Biochemist: The starting design is a 92-residue minibinder against the Toprim domain of the recombination protein RecR from Methylorubrum extorquens.

Target: TTLVVVEDVSDLWALERSGAVKARYHVLGGVLSALDGVRPEHLTIARLVERAGEPGVKEIILALNATVDGQTTAHYVTESIKPFGLTVTRLAHGVP

Starting binder: MERLKRLLLDAFDEGFSSFPEEERKEHRKEAEKMFDVLIREIKKEPGISMEEIKRRAALMGEIQADNFGLEDPKGQERHVELIVKAAEKGMQ

Folding the sequences together gives this model.
């Protein structure tokens, strides 16, 4: 099973409409931001780690924005799920 | 759109009624954020069809079931139906 991680549900409409990925989705609710004070506990990262550890999950696709905050978030999530040995792929979207 | 949000939150509470209250209340906070985004996006599309609204509501219900661990297939179907019905009613 593949989990596709998105920043919020507005990103999800475009991905689901395209039909490019047939997967289950996880919505973080934002991105990490020192400027805005958004820390990991403000996002659904703990739930994502639980889902990533479930039997049958083999791949995580990080479909976050290609901003500095999005890259920071992708790195944090990747390190948090690293013990599970999953294939982690980053999709670049929103890149001009 | 306050009526739509209230209906969606009531549907969430019913769909997750089997969860412990503390856990449901925490998930409800995230569900509210998801509903706020849904409502905002519907407002941005004045010509959006009821069919598209129902499709987005169904997908929202599926994501909530997955994100918050409602793993029972019958429970997932029920939750999705509740969210779709709430969205439909709130748009009428």
């Amino acid at each position: 099973t593949t989990l596709v991680v998105v920043e919020d549900v507005s990103d999800l409409w475009a991905l689901e409409r395209s039909g490019a990925v047939k997967a289950r989705y996880h919505v973080l609710g934002g991105v990490l931001s020192a400027l805005d004070g958004v820390r990991p506990e403000h996002l659904t990262i703990a739930r994502l780690v639980e889902r990533a550890g479930e039997p049958g999950v083999k791949e995580i696709i990080l479909a976050l924005n290609a901003t500095v905050d999005g890259q920071t978030t992708a790195h944090y999530v990747t390190e948090s799920i690293k013990p599970f040995g999953l294939t982690v792929t980053r999709l670049a979207h929103g890149v001009p | 759109m306050e009526r739509l949000k209230r209906l969606l939150l009531d549907a969430f509470d019913e769909g997750f009624s089997s969860f412990p209250e503390e856990e449901r209340k925490e998930h409800r906070k995230e569900a509210e954020k998801m509903f706020d985004v849904l409502i905002r996006e519907i407002k941005k599309e004045p010509g959006i069809s009821m069919e598209e609204i129902k499709r987005r509501a169904a997908l929202m219900g599926e994501i909530q079931a997955d994100n918050f661990g409602l793993e029972d297939p019958k429970g997932q179907e029920r939750h999705v139906e509740l969210i779709v019905k709430a969205a439909e009613k709130g748009m009428q």

How does it sit?

Structural biologist: From binder helix 2, M34, V37 and E41 cover the target's helical V9, S10 and W13. From helix 3, L59, M60 and I63 meet target L12, W13, E16 and strand residue Y25, while D66 pairs with target R24. Every structure and outcome here is computed, with no experimental confirmation.

Biochemist: In helix 3, N67 grazes the target's Y25–V27 strand, R47 and R51, and F68 has no steady contact. How do the replacements N67Q and F68Y compare with the start?

Structural biologist: They probably outperform it by far, and give us the parent sequence for the next round. Q67 packs against target H26 and R51 and hydrogen-bonds to V27's backbone and, through its own backbone, to R47. Y68 only brushes target T44 and R47. Glutamine's reach may explain the gain, though neither replacement is isolated.

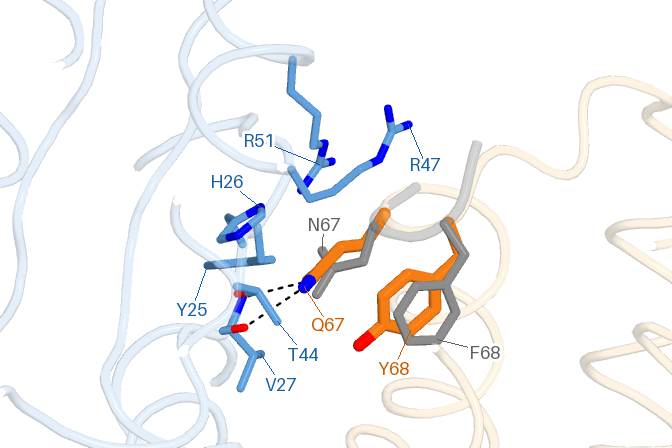
N67Q and F68Y near target H26, V27, R47 and R51, with old side chains gray, new ones orange and target residues blue. Only one of the repeated predictions is pictured each time, with dashes for its possible hydrogen bonds; some don't hold up in repeat predictions, and the text doesn't count them.

Biochemist: R56, in helix 3, rests on target W13, and Q67 holds the strand. Do R56E and Q67A leave the target bound more firmly?

Structural biologist: No, far less firmly, by prediction, and no reliable pose emerges. Alanine cannot make glutamine's side-chain hydrogen bond, but R56E may share the blame.

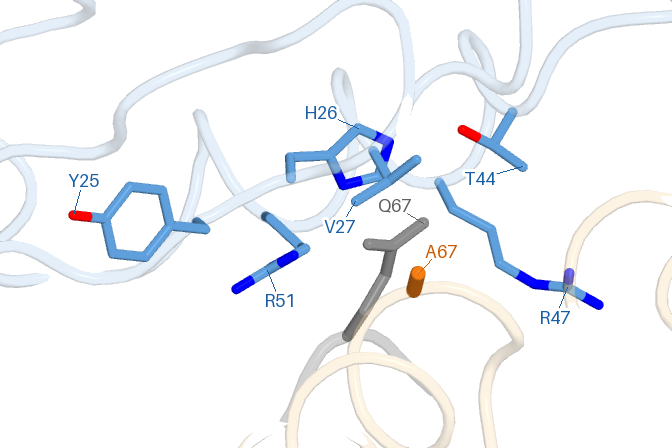
Q67A near target H26, V27 and R51.

Biochemist: D66 forms salt bridges with target R24 and R51. D66Y: keep or toss?

Structural biologist: Toss; predicted binding worsens. Tyrosine packs against those arginines, but they probably prefer a negative partner.

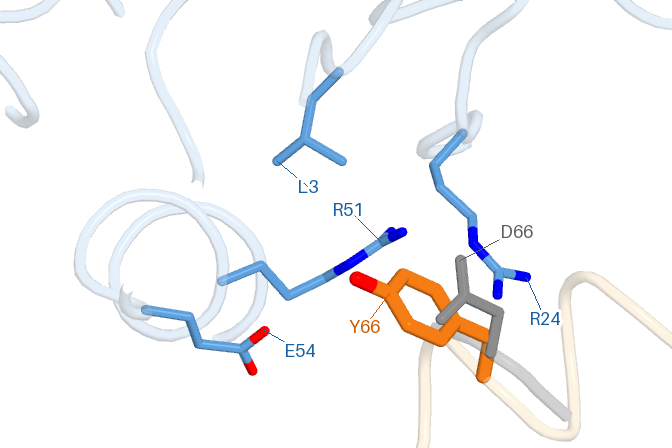
D66Y near target R24 and R51.

Biochemist: R40, in helix 2, has no stable target contact. If we introduce R40K and shorten the strand-binding glutamine with Q67N, should we expect improvement?

Structural biologist: No, expect a decline. K40 is also unengaged. N67 hydrogen-bonds to target H26 and V27 but no longer reaches R51, so it may be too short.

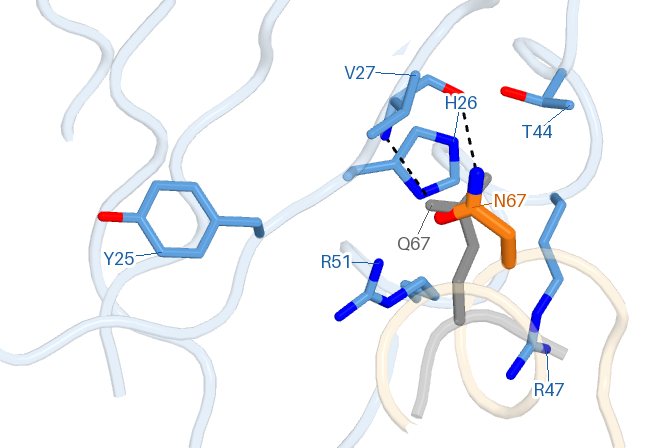
Q67N near target H26, V27 and R51.

Biochemist: E30, in helix 2, lies against target T44. How does E30Q with Q67N compare with the parent sequence?

Structural biologist: It probably underperforms. Q30 merely skims target G29 and H42, and N67 again misses R47 and R51. Either loss could matter.

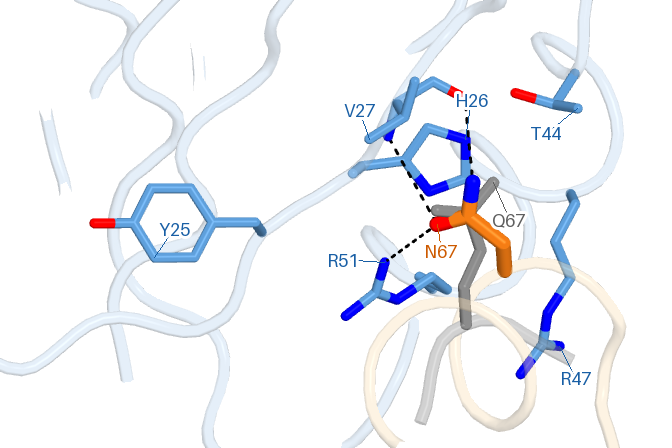
Q67N beside target V27, R47 and R51.

Biochemist: Returning to the aspartate between target R24 and R51, does D66P give a firmer hold?

Structural biologist: No, a looser one in the model. Proline touches target R24, and its backbone bonds to R47, but the salt bridges vanish, as with tyrosine. It may also strain helix 3.

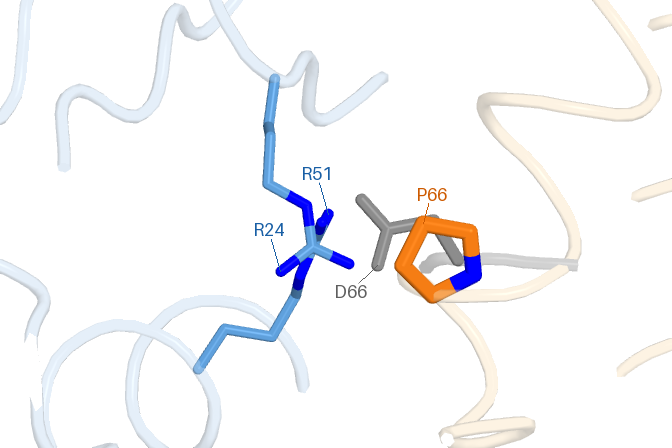
D66P near target R24 and R51.

Biochemist: V37 sits on target D8, V9 and S10, and R56 on W13. V37I with R56A: keep or toss?

Structural biologist: Toss; computed binding weakens. I37 retains valine's contacts and adds target W13, which A56 still touches. The contacts don't explain this decline.

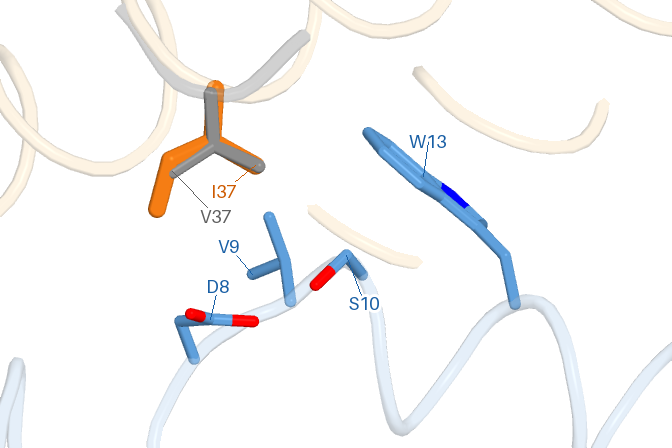
V37I near target D8, V9, S10 and W13.

Biochemist: R78, in helix 4, has no lasting target contact, unlike Q67 at the strand. Should R78E with Q67N help?

Structural biologist: No, expect a decline. E78 stays off the target, and N67 keeps target H26 and V27 but loses R47 and R51. Asparagine falls behind with different partners, which points to glutamine's extra length.

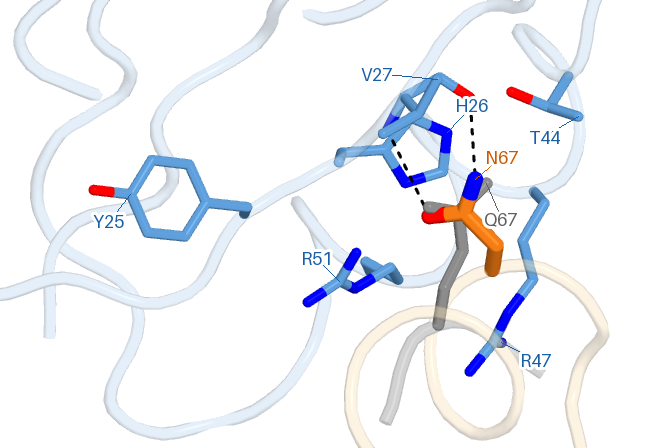
Q67N near target H26, V27, R47 and R51.

Biochemist: M34 touches target V9 and V27, and V37 covers D8 through S10. How do M34Y and V37K fare?

Structural biologist: They probably underperform the parent sequence. K37 gains a salt bridge to target D8 and touches W13 but leaves S10, while Y34 loses V9. Larger, more polar residues may fit this patch poorly.

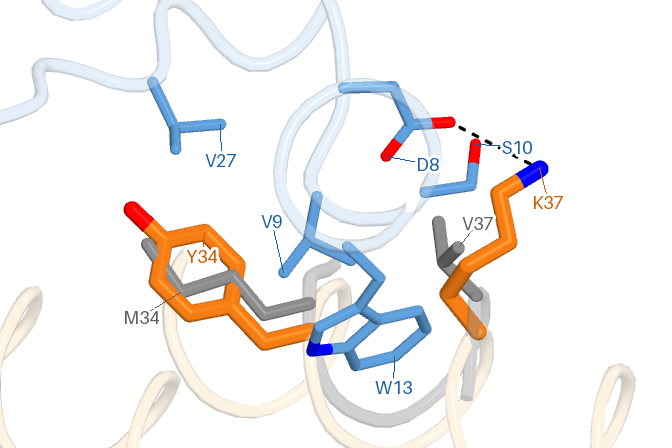
M34Y and V37K near target D8, V9, W13 and V27.

Biochemist: E30 contacts target T44, and Y68 brushes T44 and R47. Is the target held more firmly with E30H and Y68F?

Structural biologist: Yes, more firmly by prediction, so both enter the parent sequence. H30 spans target L43 and T44, while F68 hardly meets R47. Binder L38 now reaches target W13, and binder R40 pairs with D8. The histidine ring's broader packing is a plausible cause, though the replacements come together.

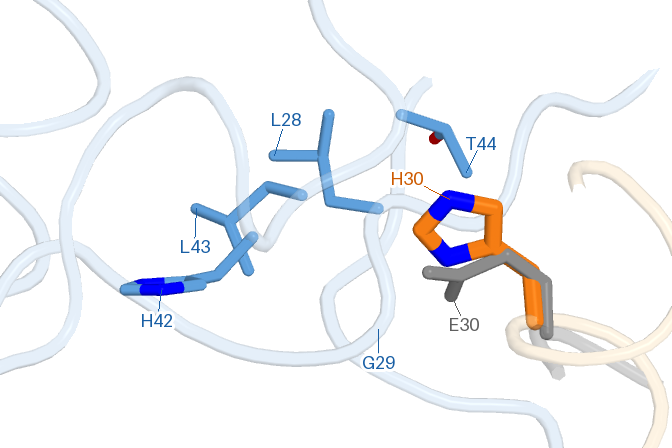
E30H near target L43 and T44.

Biochemist: E52, in helix 3, has a salt bridge to target R17. E52Q: keep or toss?

Structural biologist: Either; predicted binding is about the same, so E52 stays. Q52 loses the bridge, suggesting that it contributes little.

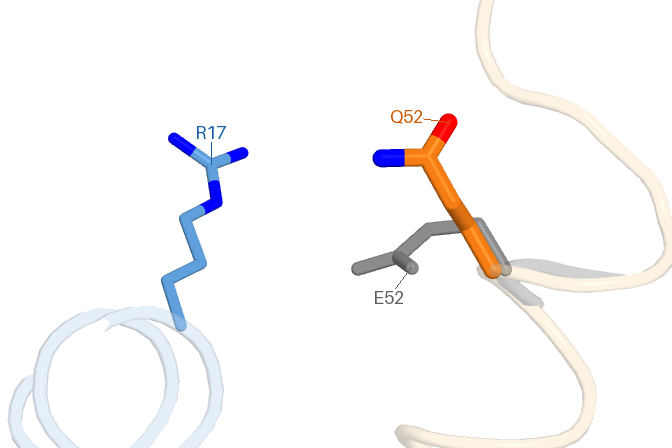
E52Q near target R17.

Biochemist: If we replace the valine on target D8, V9 and S10 with V37N alone, should the binder improve?

Structural biologist: No, expect a decline. Asparagine keeps target D8 and V9 but loses S10. Since the designs with isoleucine and lysine also trail, the site seems to suit something both compact and nonpolar.

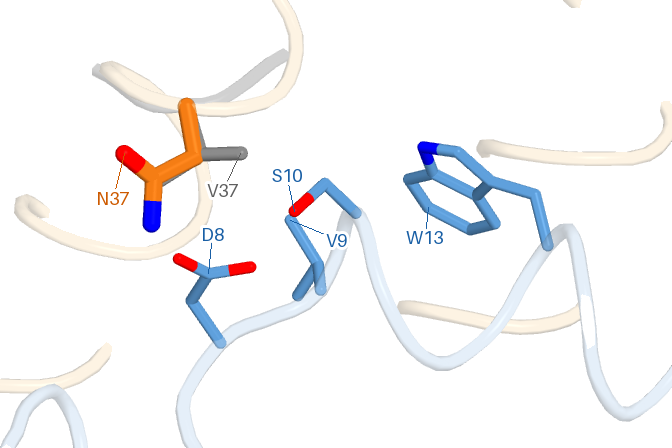
V37N near target D8, V9 and S10.

Biochemist: L38 lies on target W13, and Q67 now also hydrogen-bonds to target T44. How do L38M and Q67R compare?

Structural biologist: They probably fall far below the parent sequence, and the model cannot place the binder with confidence. Arginine would bring positive charge beside target R47 and R51, a likely repulsion, although L38M could contribute.

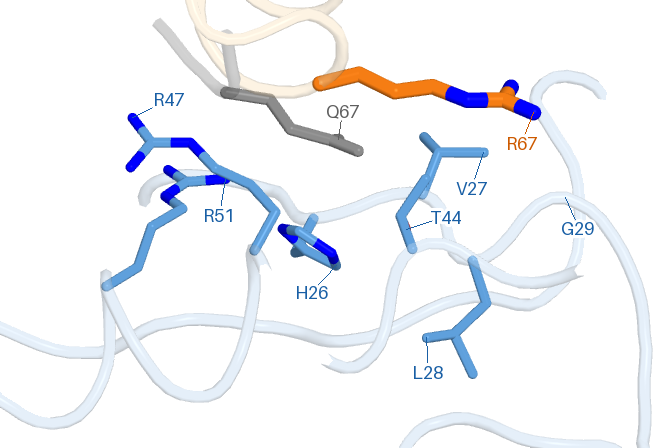
Q67R near target T44, R47 and R51.

Biochemist: In helix 3, R55 sits near the like-charged target R17, and M60 lightly touches V9 and W13. Do R55D and M60F tighten the hold?

Structural biologist: No, the modelled hold loosens. D55 finds no partner. F60 packs against target V9, but binder L38 and E41 lose W13, so the ring may disturb that cluster.

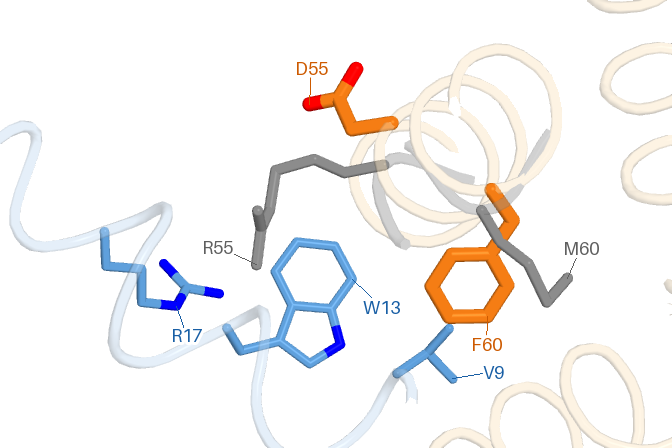
R55D and M60F near target V9, W13 and R17.

Biochemist: I63 packs against target L12 and Y25. I63A: keep or toss?

Structural biologist: Keep; predicted binding improves, and it joins the parent sequence. Alanine scarcely touches target L12, yet binder M60 now settles onto V9 and W13. Less bulk may let helix 3 seat better.

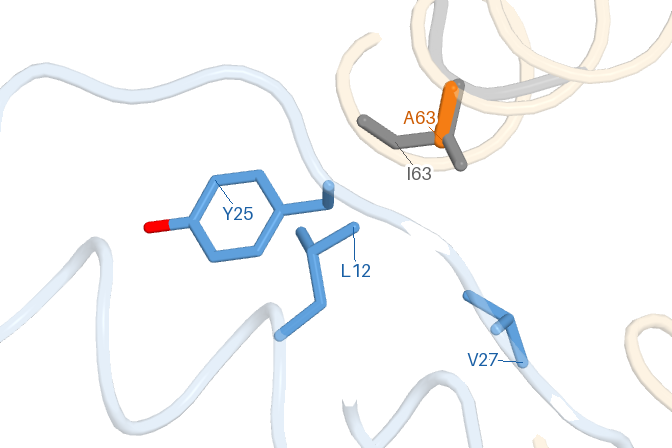
I63A near target L12, Y25 and V27.

Biochemist: H30 covers target L43 and T44, and L59 covers L12, W13 and E16. Should we expect improvement from H30K with L59D?

Structural biologist: No, expect a decline. K30 keeps histidine's contacts, but D59 gives up leucine's packing and puts negative charge beside target E16, making it the likelier cause.

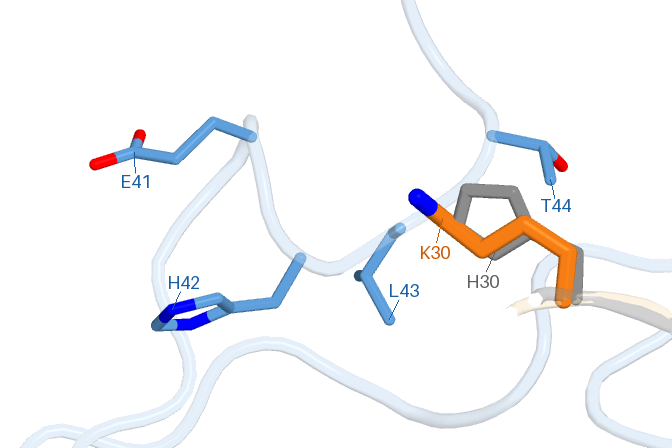
H30K near target L43 and T44.

Biochemist: R40 now pairs with target D8. How does R40K alone compare?

Structural biologist: It probably matches the parent sequence, so R40 stays. Lysine loses the salt bridge, which appears dispensable.

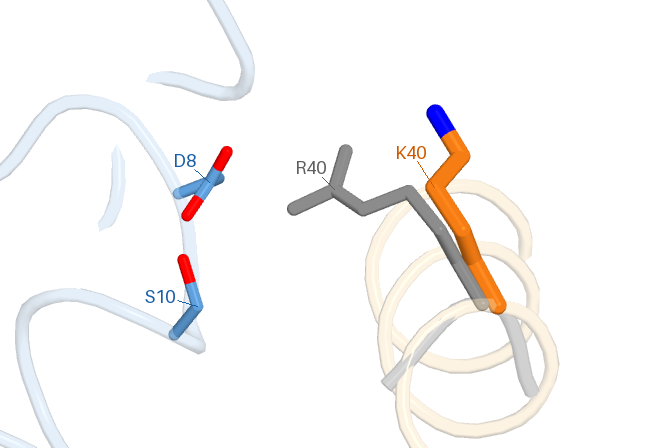
R40K near target D8 and S10.

Biochemist: Which design is best overall?

Structural biologist: The one carrying E30H, I63A and N67Q, with F68 restored. It has a confidently modelled interface and is predicted to bind far better than the start.

Final binder: MERLKRLLLDAFDEGFSSFPEEERKEHRKHAEKMFDVLIREIKKEPGISMEEIKRRAALMGEAQADQFGLEDPKGQERHVELIVKAAEKGMQ

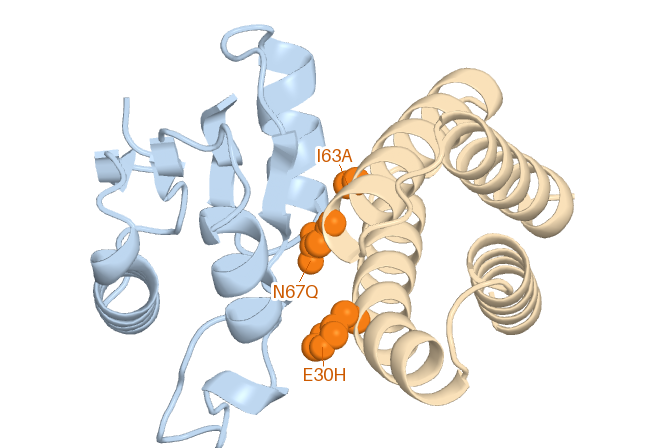
The final complex, with the target pale blue, the binder pale orange and side chains that differ from the start as orange spheres.

Biochemist: What does this target want from a binder?

Structural biologist: The predictions favor glutamine at binder position 67, long enough to bond with the target's V27 backbone while reaching R51, and aspartate at 66 to pair with target R24 and R51. They favor nonpolar cover for the target's V9, L12 and W13 from binder M34, a compact V37, L38, L59 and M60, with a small alanine at 63. Histidine at 30 seems to suit target L43 and T44, while the salt bridges from binder 40 and 52 look optional.

They disfavor losing the charge at 66 or putting asparagine at 37. From paired replacements, and so less certainly, they also argue against shorter or positive residues at 67, an acid at 59, and aromatic rings at 34 or 60.